Shaping a nanobody against excinuclease ABC subunit C

A tryptophan sat in the helical part of this site on bacterial excinuclease ABC subunit C, a DNA repair protein. Two phenylalanines and a leucine joined it in a hydrophobic patch, bordered by lysines and by a loop bearing two glutamates. The binder was a nanobody, numbered sequentially along its chain rather than by an antibody convention.

Target sequence: MFYTYIIYSESTDSYYTGYTSVGVESRVAKHNKGGNRSTKSGIPWQVVYCKSLRSKTEAIKWENFIKDQKSRQFIEKLINSEENECDIAQQ

Starting nanobody: DVQLVESGGGVVQPGGSLRLSCVASGYTGILYLMGWYRQAPGKEREKVAHILGDFYENYADSAKGRFTISRDESKNTVYLQMNSLRPEDTAAYYCRADAADSPDDYWGQGTLVTVSS

Predicted starting complex, target first:
């Protein structure tokens, strides 16, 4: 399975969108260990959106669509949607 | 304003086929999700199928293997091909669409499908 995910940083109040061919939890652990230049300043990150897709191409297409909107409001719509596969933790 | 207009409903015998269409108008962006819901008399509206972009289809268990959702190249029309129809598929079928720049979903007025001998 391939995944498109969104993570949230409370410290910077920002979102990051990515894809992964491994588990979303494993990928986010790498972000939280400083393994990605774009996300280092926002550590720690928590998962707020997950979507499983059948191929790498599909996961990247969805990731790119989300990024292309450049819209925090759209990200928040996705987080709250029925289609979000993550069990959103209470804060 | 986005308007969704369904067509293709009708009366068909068990085992028959119908193809529903839904045309979106009044929207110039991309409807990132379109889909079909249905409501039988005395029942709650339920999801039948949806398609994310033009590339990821999801089906309710009742539709798997019999129904196919698809979208035209312009991405303003969605189809539901319904095969091997059964009396329990009798319902009003509603088109749903979702846009990135709106907090609300869009819904059509519905098209009636009746499967009876």
């Amino acid at each position: 399975m391939f995944y498109t995910y969104i993570i949230y940083s409370e410290s910077t109040d920002s979102y990051y969108t990515g894809y992964t061919s491994v588990g979303v939890e494993s990928r986010v652990a790498k972000h939280n260990k400083g393994g990605n230049r774009s996300t280092k300043s926002g550590i720690p990150w928590q998962v707020v959106y997950c979507k499983s897709l059948r191929s790498k191409t599909e996961a990247i297409k969805w990731e790119n669509f989300i990024k292309d909107q450049k819209s925090r409001q759209f990200i928040e719509k996705l987080i709250n949607s029925e289609e979000n596969e993550c069990d959103i933790a209470q804060q | 304003d986005v308007q969704l207009v369904e067509s293709g409903g009708g009366v068909v015998q068990p085992g028959g086929s119908l193809r529903l269409s839904c045309v979106a108008s009044g929207y110039t962006g991309i409807l990132y999700l379109m889909g079909w819901y249905r409501q039988a008399p005395g029942k709650e509206r339920e999801k039948v199928a949806h398609i994310l972009g033009d590339f990821y289809e999801n089906y309710a268990d009742s539709a798997k293997g019999r129904f196919t959702i698809s979208r035209d190249e312009s991405k303003n029309t969605v189809y539901l091909q319904m095969n091997s129809l059964r009396p329990e598929d009798t319902a009003a079928y509603y088109c749903r669409a979702d846009a990135a720049d709106s907090p609300d979903d869009y819904w059509g007025q519905g098209t009636l499908v009746t499967v009876s001998s």

All structures and outcomes here were computed, not measured, and real binding may differ.

At the start, the binder's CDR1 laid Y32 across the target's W62, F65, F74 and L78. From CDR2, L52 and F55 also met W62, while Y56 lay along a target strand. In CDR3, R96 and D98 formed salt bridges with the target's E83 and K77, respectively. Each mutant was compared with the working design, the best one up to that point. Every swap names a binder residue.

Y32->L + L33->K in CDR1 ranked far worse. Y32 had covered the target's hydrophobic patch and L33 had rested against its E83, but the mutant could not be placed on the target with confidence. Leucine may have been too small to replace the ring, although the lysine could also have been responsible.

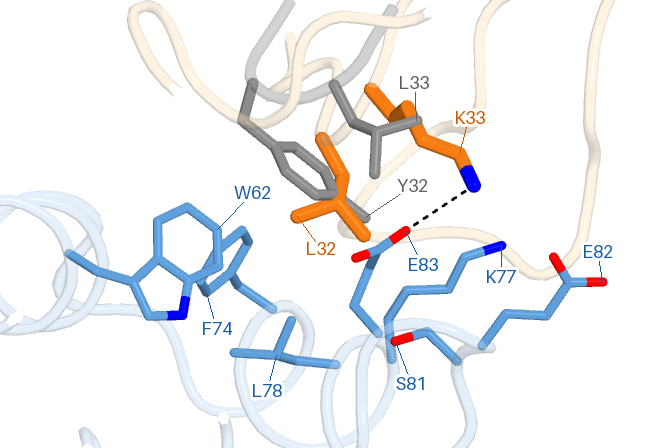
Y32->L + L33->K near the target's W62, F74, L78 and E83, with old side chains in gray, new ones in orange and target residues in blue. The close-ups each come from a single predicted structure, whose polar contacts are dashed; the discussion ignores those that don't recur across predictions.

With F55->D in CDR2, predicted affinity fell sharply. The phenylalanine had lain against the target's E58, K61 and W62, and no reliable arrangement emerged without it. Glutamate and lysine have hydrocarbon stems on which a ring can rest. A short aspartate probably lost that packing while bringing a negative charge toward E58.

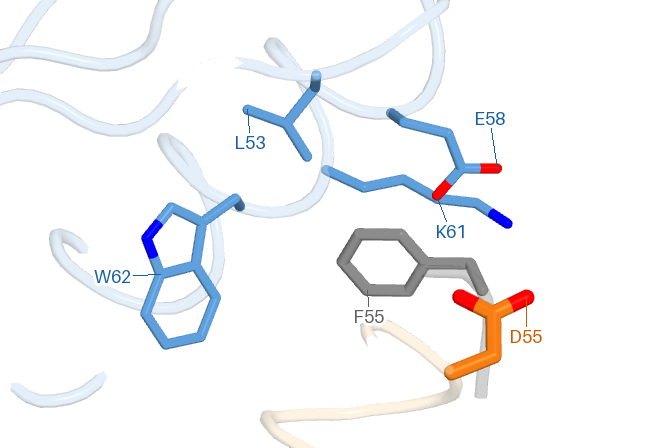
F55->D beside the target's L53, E58, K61 and W62.

L52->I + Y56->D in CDR2 was predicted to stabilize the complex, and it became the working design. I52 kept the contact with the target's W62 and added its K51. Y56 had lain along the target's K51, L53 and R54, whereas D56 formed a salt bridge with K51 and still touched L53. Elsewhere, binder Y37 gained contact with the target's E82, and binder F55 left W62. Charge pairing was a plausible benefit, but the two swaps were not separated here.

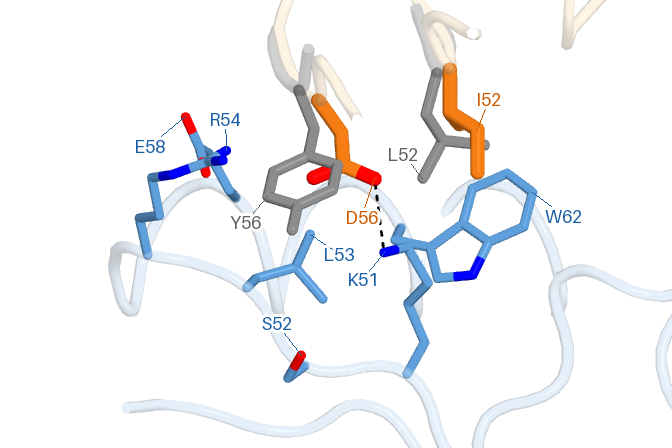
L52->I + Y56->D with the target's K51, L53, R54 and W62.

For D56->Y + D98->E, the predicted effect was strongly negative. Both positions stayed against their target partners, Y56 on K51 and L53 and E98 on K77, but both salt bridges disappeared. A new hydrogen bond from binder H50 to the target's E83 apparently did not compensate. Glutamate has aspartate's charge with one more carbon, which may have put that charge out of position.

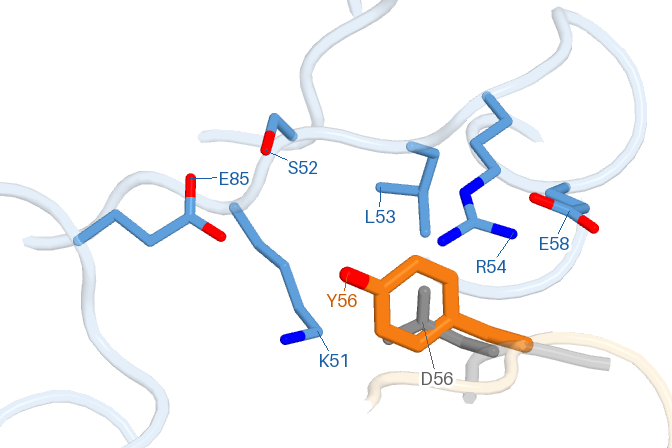
D56->Y near the target's K51, S52, L53 and R54.

Y32->F + D56->L ranked much worse, and the nanobody shifted on the target. F32 left the target's W62 and F65, lying instead against F74, K77, L78 and S81. L56 touched the target's K51 and W62 but could not form a salt bridge. Either the missing tyrosine hydroxyl or the missing charge might have let the binder slide.

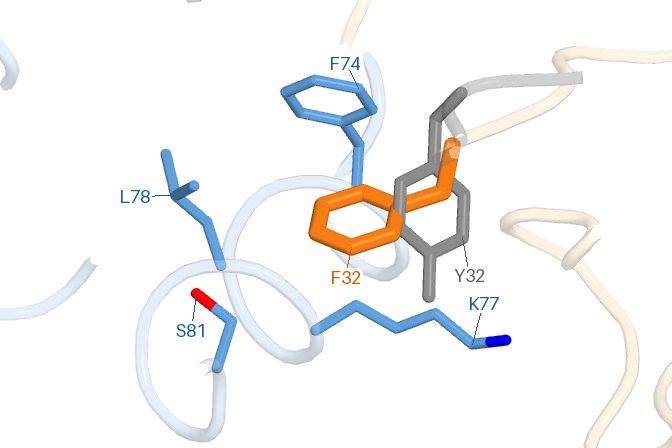
Y32->F with the target's F74, K77, L78 and S81, the old binder laid onto the new pose.

H50->R in CDR2 left predicted affinity about the same and was not kept. Like the histidine, the arginine rested against the target's E83 without forming a salt bridge. Binder E57 gained a bridge to the target's R54, while binder D98 lost its bridge to K77, and these changes may have offset each other.

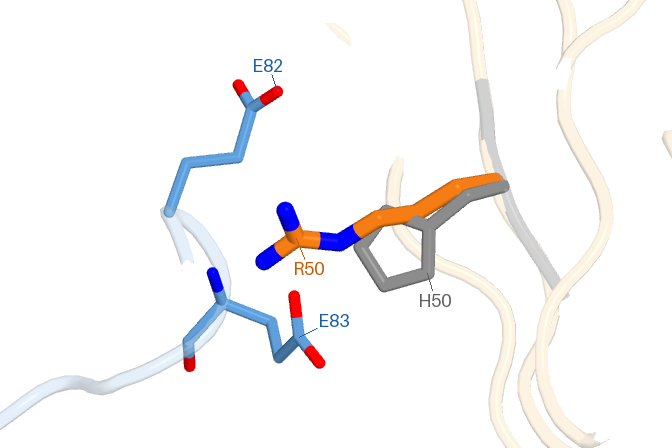
H50->R beside the target's E82 and E83.

F55->Q + A100->Y was predicted to destabilize the complex severely. F55 had rested on the target's E58 and K61, and A100 in CDR3 had fitted against its F65, Q69 and F74. The mutant had no dependable placement. Losing the ring at 55 had been costly before, but a tyrosine could also have crowded the space that held alanine.

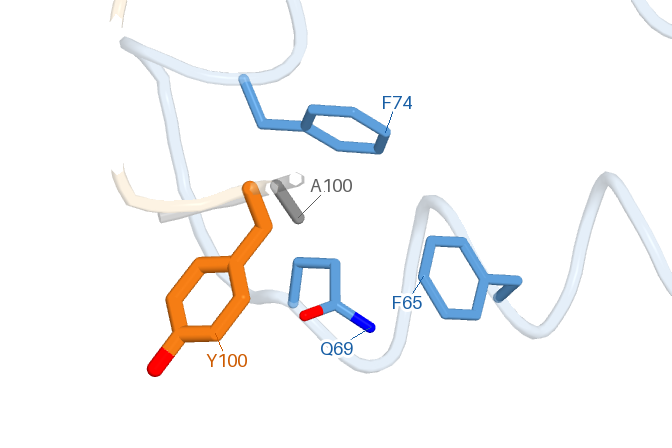
A100->Y near the target's F65, Q69 and F74, with the mutant laid onto the earlier design's pose.

Predicted affinity fell with D98->E + S102->L in CDR3. L102 preserved the hydrogen bond to the target's K77, which used the backbone and so needed no serine. E98, however, lost the bridge to K77 and came close to the like-charged target E83. Binder R96 also lost its bridge to E83, and binder Y37 its contacts with E82. Both mutants carrying E98 thus lacked the K77 bridge, which suggested that acid length mattered, though this swap was never tested alone.

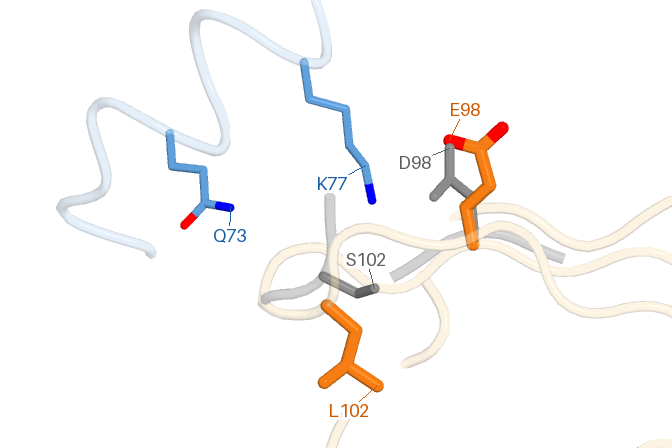
D98->E + S102->L with the target's Q73 and K77.

R96->D + P103->R in CDR3 ranked far below the working design. R96 had been bridging the target's E82 and E83, while P103 only grazed its Q73 and K77. No trustworthy complex was obtained. Aspartate facing two glutamates would be expected to repel them, but replacing proline could also have loosened the loop and put a positive charge near K77.

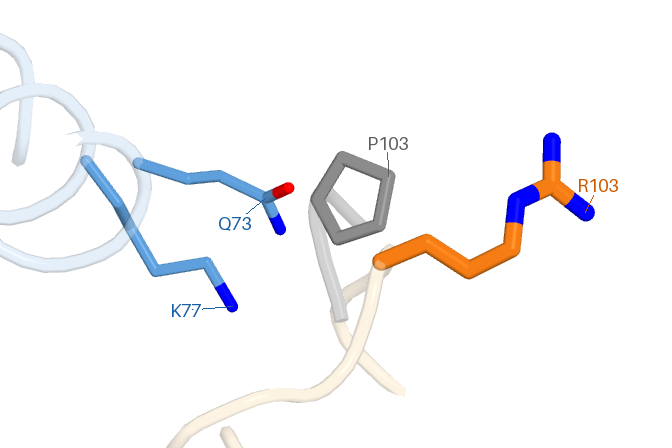
P103->R near the target's Q73 and K77, with the mutant laid onto the earlier design's pose.

G53->L in CDR2 raised predicted affinity and was carried into the working design. Glycine had made no consistent contact, whereas leucine reached the target's W62 and F65. It probably covered aromatic surface that had been left open. The gain came even though binder A100 lost contact with F65 and binder Y37 no longer rested on the target's E82.

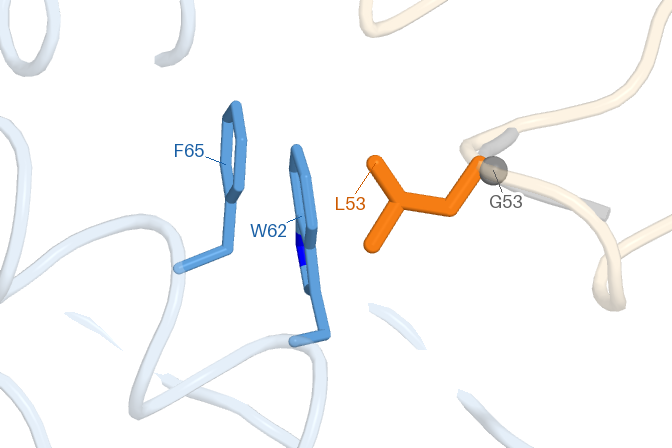
G53->L beside the target's W62 and F65.

The predicted effect of H50->R + A100->V was positive, and both swaps joined the working design. V100 kept alanine's contacts with the target's Q69 and F74 and recovered F65. R50 now formed a salt bridge with the target's E83, despite lying near the like-charged target K51. Binder K47, in the framework, also bridged to E83, while binder R96 let go. Since H50->R alone had been neutral, valine's fuller fit was a reasonable explanation, but the background had changed and the arginine might now have helped too.

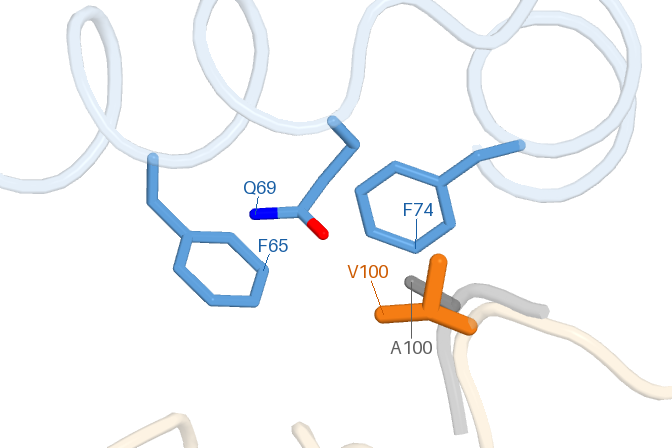
A100->V with the target's F65, Q69 and F74.

I30->T + E57->T made little difference to the ranking and was set aside. In CDR1, threonine touched the target's F65 as isoleucine had, perhaps because both branch close to the backbone. In CDR2, E57 had lacked a steady partner, and T57 merely brushed the target's R54.

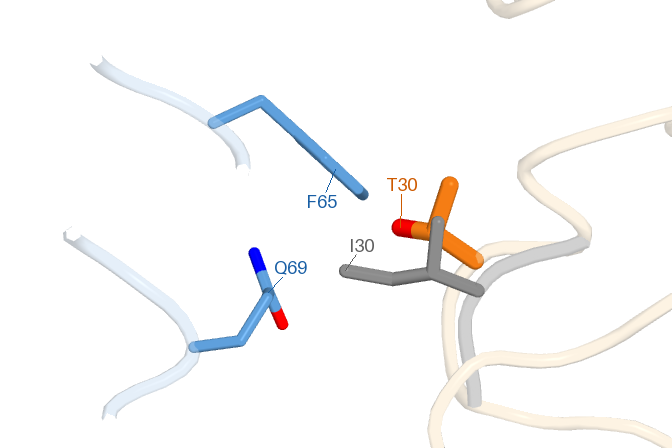
I30->T near the target's F65 and Q69.

Predicted affinity held roughly level with D54->S + N58->S in CDR2, so the working design stayed as it was. Neither position engaged the target consistently before or after, which probably explained their tolerance.

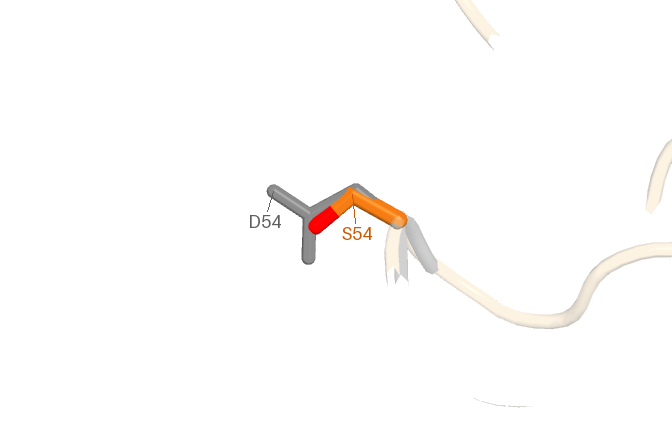
D54->S, with no target residue close enough to be drawn.

F55->H brought a steep fall in predicted affinity. Phenylalanine had by then been touching the target's L53, E58 and K61, and histidine retained only E58. Binder D56 also lost its packing against the target's K51. A smaller, polar ring was therefore not enough. Together with the aspartate and glutamine mutants, this suggested a need for a large hydrophobic face at 55.

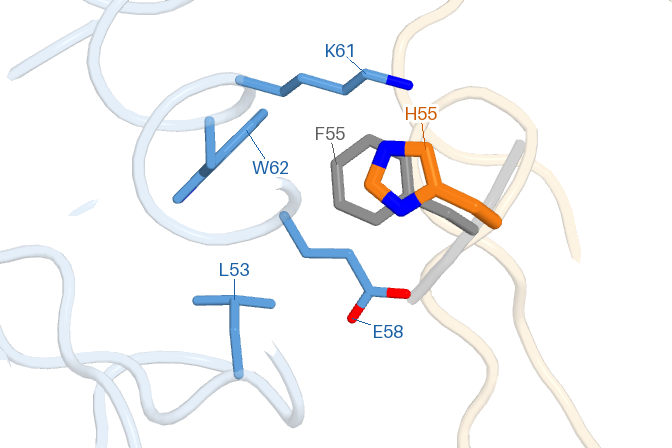
F55->H with the target's L53, E58, K61 and W62.

D56->Y + D105->G ranked a great deal worse. Y56 lay along the target's K51, L53 and R54, but the salt bridge to K51 was gone. Binder I52 lost contact with K51 and binder K47 lost its bridge to the target's E83, although binder R50 gained one to E82. Position 105 in CDR3 had no regular target contact in either form, so suspicion fell on the tyrosine.

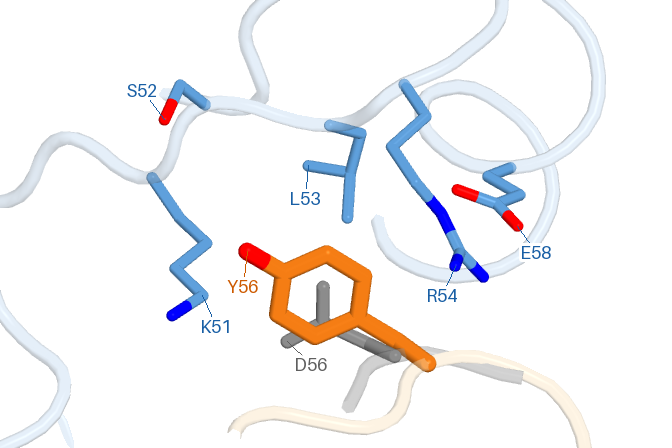
D56->Y beside the target's K51, L53, R54 and E58.

The predicted effect of N58->S + D105->G was about neutral, and the mutant was not adopted. Neither position held a steady target contact before or after. Because G105 was tolerated here, its earlier failure alongside Y56 most likely came from replacing D56.

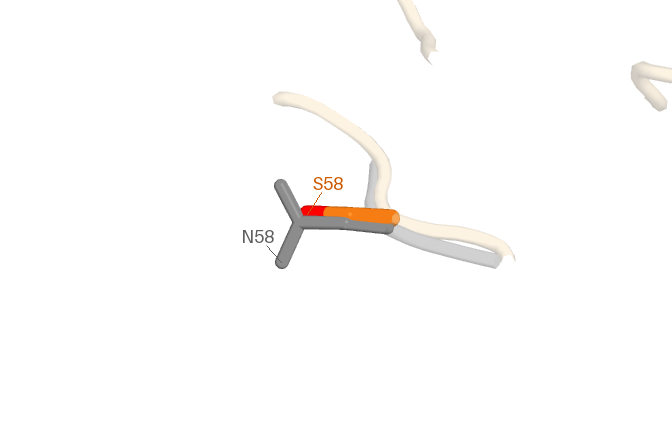
N58->S, with no target residue near enough to be drawn.

The best design overall carried H50->R + L52->I + G53->L + Y56->D + A100->V. It ranked far better than the start, and its interface was predicted with confidence.

Final nanobody: DVQLVESGGGVVQPGGSLRLSCVASGYTGILYLMGWYRQAPGKEREKVARIILDFDENYADSAKGRFTISRDESKNTVYLQMNSLRPEDTAAYYCRADAVDSPDDYWGQGTLVTVSS

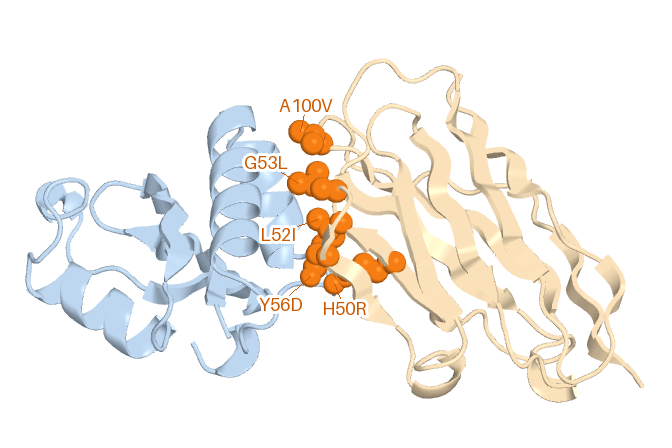
The whole final complex, with the target in pale blue, the binder in pale orange and the side chains that differ from the start as orange spheres.

Taken together, the predictions favored broad hydrophobic coverage of the target's W62, F65, F74 and L78. Binder Y32 spanned that patch, supported by aliphatic side chains at 52 and 53 and a compact valine at 100. Next to it, they favored phenylalanine at binder position 55, against the target's L53, E58 and K61.

Around this core, the favored charges complemented the target: aspartates at binder positions 56 and 98 for K51 and K77, and binder K47 and R50 for E83. The backbone of binder A99 and S102 also hydrogen-bonded to K77. Binder positions 30, 54, 57, 58 and 105 tolerated the swaps tried.

The clearest things to avoid were smaller or polar residues at binder position 55 and loss of the acid at 56. Replacing Y32, lengthening D98, reversing the charge at 96 and placing tyrosine at 100 were also disfavored, though less certainly, since each was tested only alongside another swap.